Mutations in a minibinder directed against a YceI family protein

The target is a YceI family protein from Bacteroidia.

Target sequence: MKRAINLLLLITLPLFSAIHAENVTVDQKQSKIEVTGTSTLHDWELSTSAINGTSSIAKNGNGQIEISNTKITIKSTDLKSGNSGLDKKAYEALMTDKHANITFVQTAMVEVAEKNGEFTAKVSGNLVIAGKSKPATITIKGQALQNSYKISGNVPLKMTEFGIEPPKAMMGTIKSGDDIVVKFDTYLK

Starting minibinder sequence: DTEKIVRKIRDYLRRIERADRERNAEASDDDFDDLEVVVEWLKNSKDEEKQKLKARAERILRRR

All structures and changes in binding described here are computed predictions, not measurements.

In the presence of D33A, in the binder's second helix, predicted binding appears enhanced over the starting design. Asp33 lies against target Gly85 and Lys88 and forms a salt bridge with the lysine, but its carboxylate also sits near that of target Glu92. Ala33 keeps both packing contacts without the charge, and binder Asp30 takes over the bridge to Lys88. The gain plausibly comes from relieving repulsion while leaving the lysine paired. This design becomes the template, the best so far, on which further mutations are made.

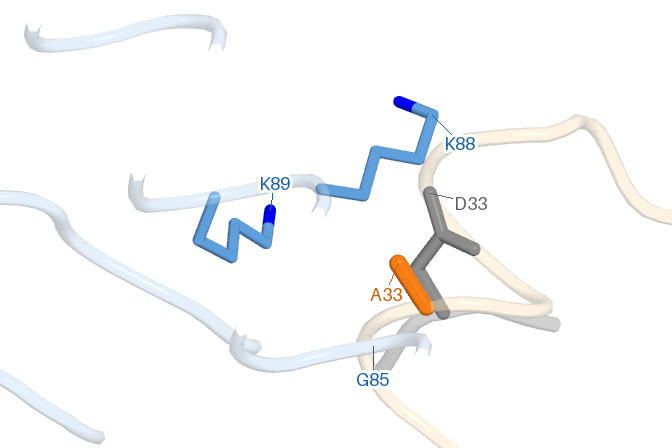
D33A, with the old side chain in gray, the new one in orange, and target Gly85, Lys88 and Lys89 in blue. The close-ups each come from a single predicted structure, whose polar contacts are dashed; the description keeps to bonds found in a majority of the models.

Following D30Y, about one turn earlier in the same helix, the binder is predicted to bind more weakly. Asp30 pairs with target Lys88, although it too is near target Glu92, whereas Tyr30 finds no lasting partner. An acidic group may suit the nearby target lysines better than a bulky, neutral ring does. The template keeps Asp30.

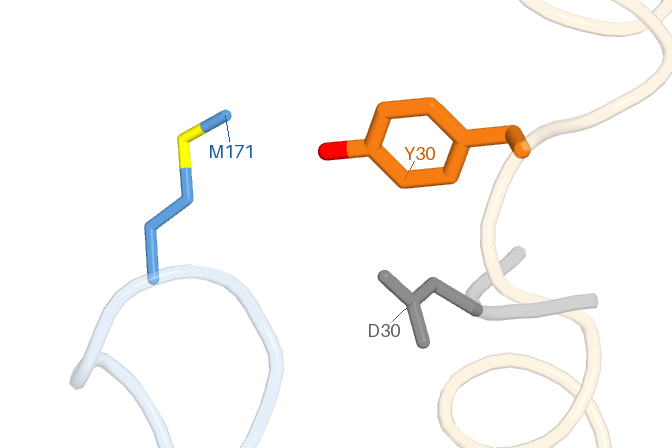
D30Y, with the previous binder superimposed on the new pose and target Met171 shown.

If D34N is made in the second helix, predicted binding stays about level. Asp34 forms a salt bridge with target Lys89, rests against target Ala169 and Met170, and hydrogen bonds to the Met170 backbone. Asn34 retains the packing and hydrogen bonds to Lys89, but loses the backbone bond. Binder Asp30 meanwhile switches its salt bridge from Lys88 to Lys89, which may partly compensate. The mutation is not carried forward.

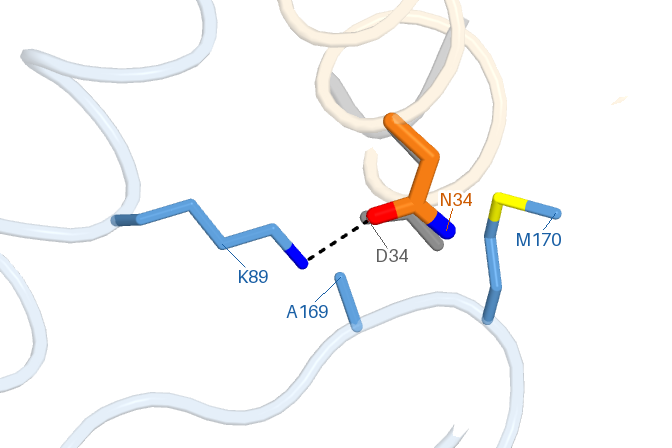
D34N beside target Lys89, Ala169 and Met170.

For D31Q, also in the second helix, the predicted effect on binding is favorable. Neither Asp31 nor Gln31 maintains contact with the target, so the contacts do not explain the result. Removing one charge from a very acidic stretch of the binder could ease repulsion within the helix, but that is conjecture. This design, carrying D33A and D31Q, becomes the template.

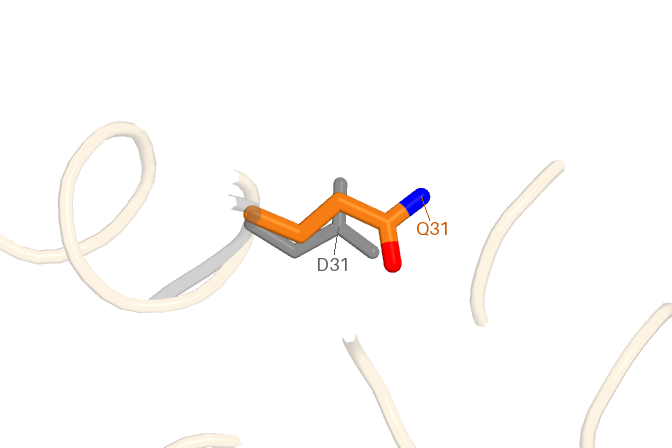
D31Q, with no target residue near enough to be shown.

In the presence of D30E, modelled binding appears essentially unaffected. Asp30 bridges to target Lys88 and lies near target Glu92, while the longer Glu30 gives up both relationships and only grazes target Lys89. Taken with D30Y, this suggests that an acidic side chain in this area matters more than the particular bridge to Lys88. Asp30 is retained.

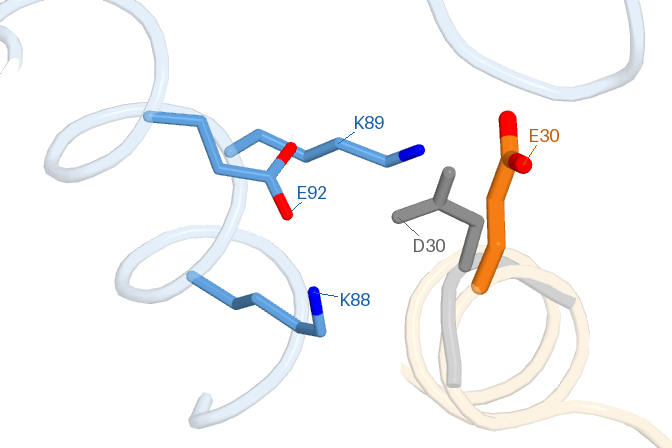
D30E near target Lys88, Lys89 and Glu92.

Following T2R, at the start of the first helix, the binder is expected to bind about as strongly as before. Thr2 has no persistent interaction with the target, and arginine gains none despite its length and positive charge. The template is unchanged.

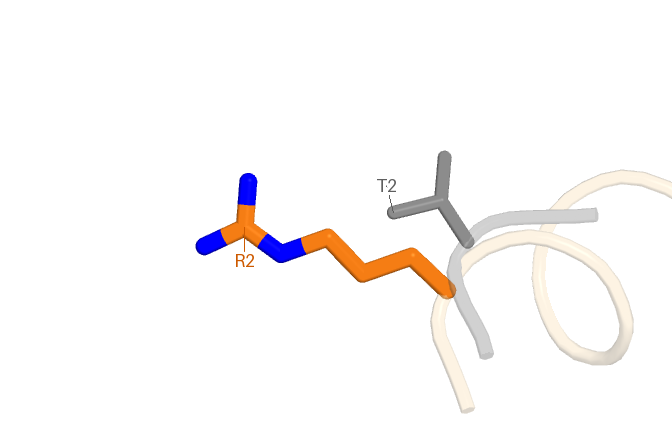
T2R, with no target residue within drawing distance.

If E36Q is introduced in the second helix, computed binding holds roughly steady. In the template, Glu36 lies against target Ser84 and Gly85, hydrogen bonds to Ser84 and to the Gly85 backbone, and uses its own backbone to bond to target Asn83. Gln36 reproduces all of these interactions. The site therefore seems to use the shape and hydrogen bonding of the side chain without needing its charge. Glu36 stays.

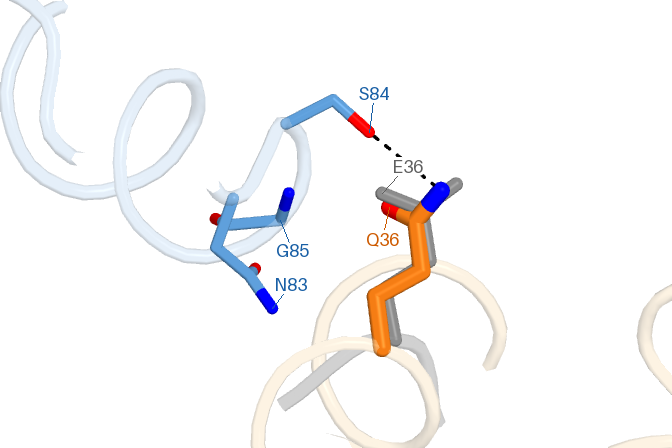
E36Q against target Asn83, Ser84 and Gly85.

For A33E, the predicted effect on binding is strongly unfavorable. Like Ala33, Glu33 contacts target Gly85 and Lys88, and it adds a salt bridge to target Lys89, but it also returns a negative charge to the vicinity of target Glu92. Both acidic residues tried here form a salt bridge, and both fare worse than alanine. The likely reading is that repulsion, perhaps with the cost of fitting a larger charged group against the target helix, outweighs the ion pair. The template keeps Ala33.

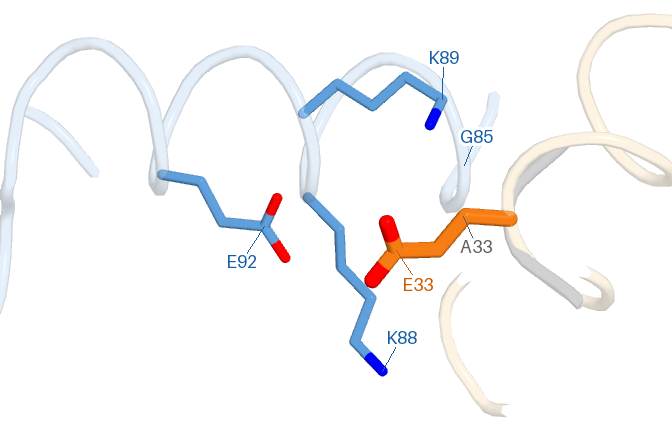
A33E with target Gly85, Lys88, Lys89 and Glu92.

In the presence of V37I, one turn further along the second helix, predicted binding appears enhanced. Val37 sits against target Gly85 and Leu86, and Ile37 has the same partners. Because glycine has no side chain, it leaves room on the surface of the target helix, and the extra carbon of isoleucine may fill that nonpolar space more completely. V37I joins D33A and D31Q in the template.

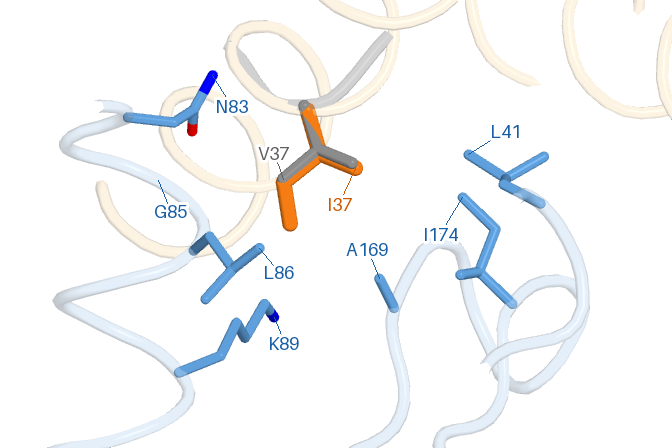
V37I among target Leu41, Asn83, Gly85, Leu86, Lys89, Ala169 and Ile174.

Following K8E, in the first helix, the binder is predicted to bind much as it did before. Lys8 leans on Thr173 in a target loop. Glu8 keeps that contact and adds a hydrogen bond to the threonine, while binder Ile5 loses its contact with target Thr40. Tolerance of a charge reversal suggests that this neutral partner has little preference for either sign. The mutation is not adopted.

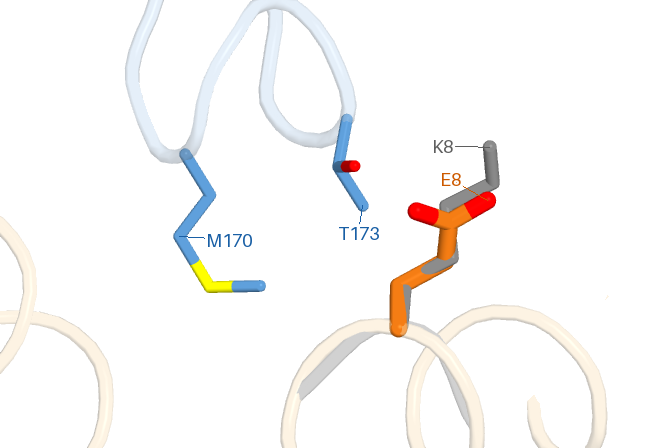
K8E near target Met170 and Thr173.

If W41L is made in the second helix, predicted binding falls sharply. Binder Trp41 lies against the target loop residues Leu41 and His42. The leucine that replaces it still reaches both, although binder Ile5 loses touch with target Thr40. That loss also accompanies the neutral K8E, so it is unlikely to account for the drop. More probably, the broad indole ring covers the loop in a way that a smaller aliphatic side chain cannot. Trp41 is retained.

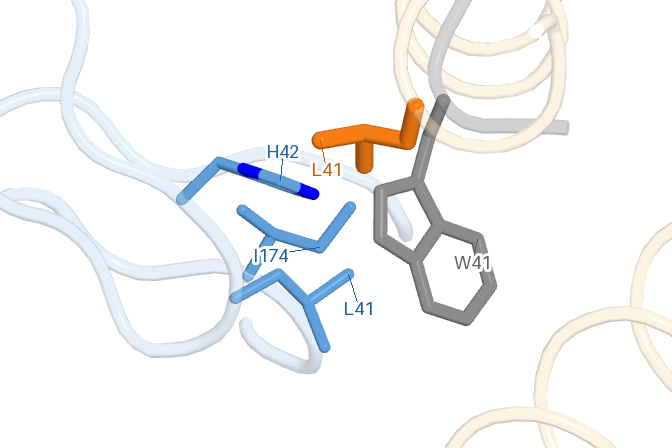
Binder mutation W41L beside target Leu41, His42 and Ile174.

For D30E, now tested on the template containing Ile37, the predicted effect on binding is neutral. In this template Asp30 remains near target Glu92 but no longer holds a salt bridge. Glu30 forms one with target Lys89, and binder Ile37 also comes into contact with that lysine. These additions bring no clear benefit, consistent with the two acids being largely interchangeable here. Asp30 again stays.

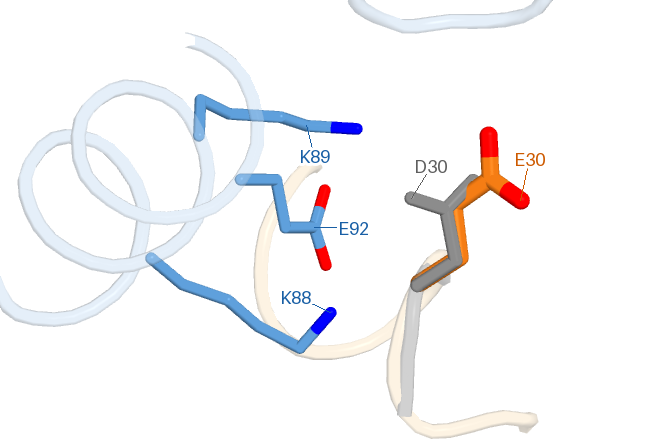
D30E in the Ile37 template, with target Lys88, Lys89 and Glu92.

In the presence of I37W, modelled binding appears greatly diminished. Ile37 fits against target Gly85 and Leu86. Trp37 keeps Leu86 but leaves Gly85, reaches target Leu41, Lys89, Ala169 and Ile174, and hydrogen bonds to target His42. Binder Glu36 and Trp41 gain hydrogen bonds to the target backbone at Gly85 and Leu41, respectively, while binder Tyr12 loses target Met171. The added contacts would not suggest a loss on their own. One interpretation is that the ring is too large for a space that suits isoleucine and disturbs the seating of the helix. The template keeps Ile37.

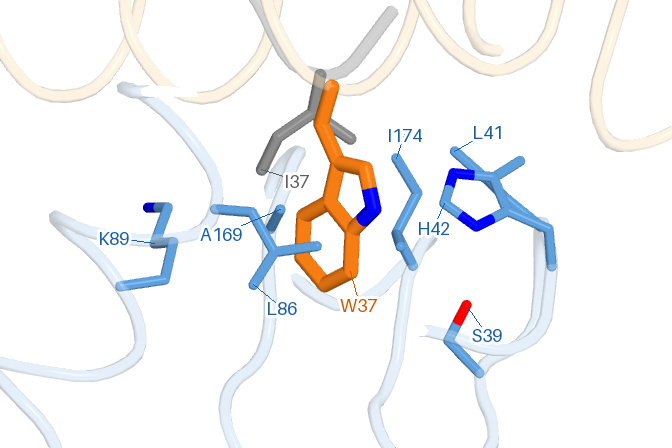
I37W among target Ser39, Leu41, His42, Leu86, Lys89, Ala169 and Ile174.

Following D29E, early in the second helix, the binder is expected to bind about as well as the template. Asp29 makes only glancing contact with target Lys88, and the longer Glu29 does no more. Binder Ile5 loses its contact with target Thr40 without evident cost. The mutation is not kept.

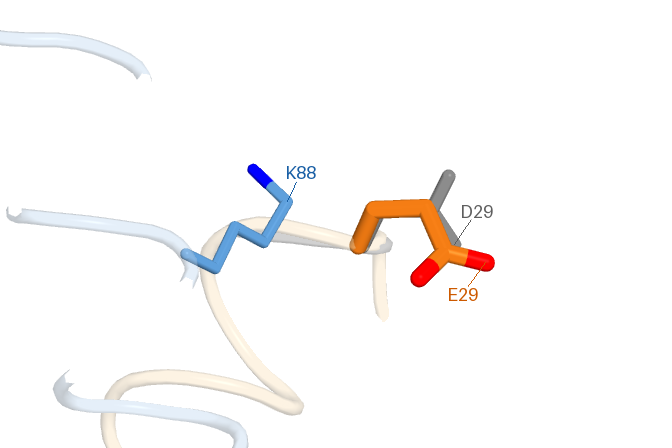
D29E near target Lys88.

If E58Q is made in the third helix, computed binding stays about where it was. Neither Glu58 nor Gln58 engages the target in a sustained way, so removing the charge has no apparent interaction to alter. Glu58 remains in the template.

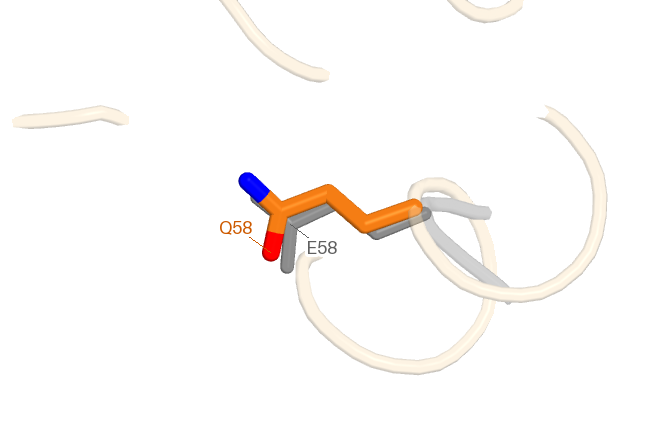
E58Q, with no target residue close enough to appear.

For A55R, also in the third helix, the predicted effect on binding is neutral. Ala55 has no regular partner on the target, and the much larger, positively charged Arg55 acquires none. Together with E58Q, this suggests that this part of the helix lies outside the interface. The template is unchanged.

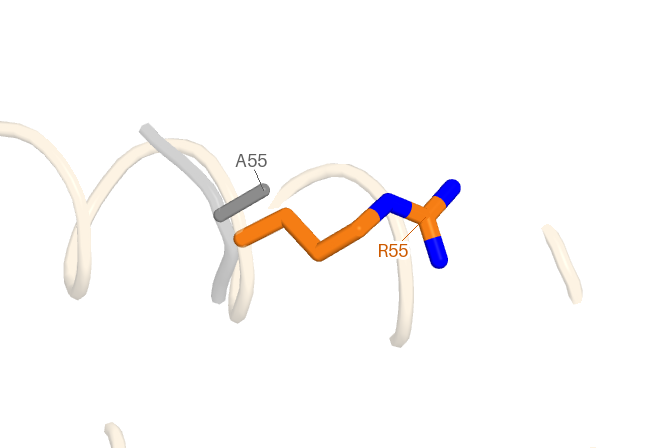
A55R, with no target residue near enough to be drawn.

In the presence of E40R, in the second helix, predicted binding appears little changed. Glu40 only brushes target Asn83 in the template. Arg40 settles against that residue and hydrogen bonds to the backbone of target Ser81, while binder Ile5 loses contact with target Thr40. The new interactions may be offset by the cost of ordering a long, flexible side chain. The mutation is not carried forward.

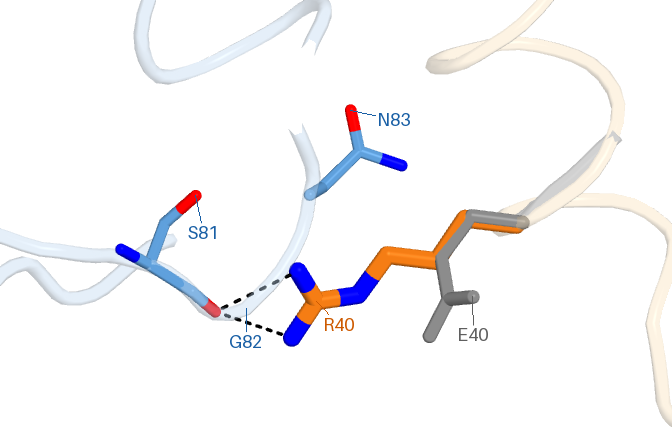
E40R beside target Ser81, Gly82 and Asn83.

The best design overall combines D31Q, D33A and V37I. It is predicted to bind far better than the starting design, and its interface is modelled with confidence.

Final sequence: DTEKIVRKIRDYLRRIERADRERNAEASDDQFADLEIVVEWLKNSKDEEKQKLKARAERILRRR

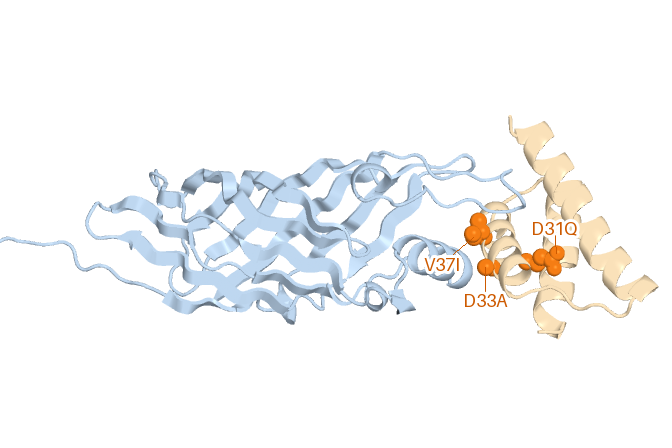
The final complex, with the target in pale blue, the binder in pale orange, and the side chains changed by D31Q, D33A and V37I as orange spheres.

The predictions favor a binder whose second helix presents three nonpolar side chains of graded size. Position 33 does best with a small, uncharged alanine against target Gly85 and Lys88. Position 37 prefers isoleucine against target Gly85 and Leu86, with valine less favorable and tryptophan much less so. Position 41 strongly prefers tryptophan to leucine against target Leu41 and His42. Around this core, binder Ile9, Tyr12 and Val38 meet target Met170, Tyr12 also meets target Met171, and binder Ile5 meets target Thr40 and Leu41. These binder positions are not varied, so their preferences are untested.

The polar positions are more permissive in the models. Binder residues 34 and 36 accept either an acid or its amide, both of which keep hydrogen bonds to the target, and positions 8 and 40 tolerate charge reversal. Position 30 accepts either acid but fares worse with tyrosine, and position 31 favors glutamine over aspartate despite making no lasting contact. The predictions argue against an acidic residue at position 33 near target Glu92, an oversized ring at 37, and shrinking the ring at 41 to a smaller aliphatic group. They also give little reason to pursue extra salt bridges or hydrogen bonds for their own sake, since those added at positions 8, 30 and 40 leave predicted binding about the same.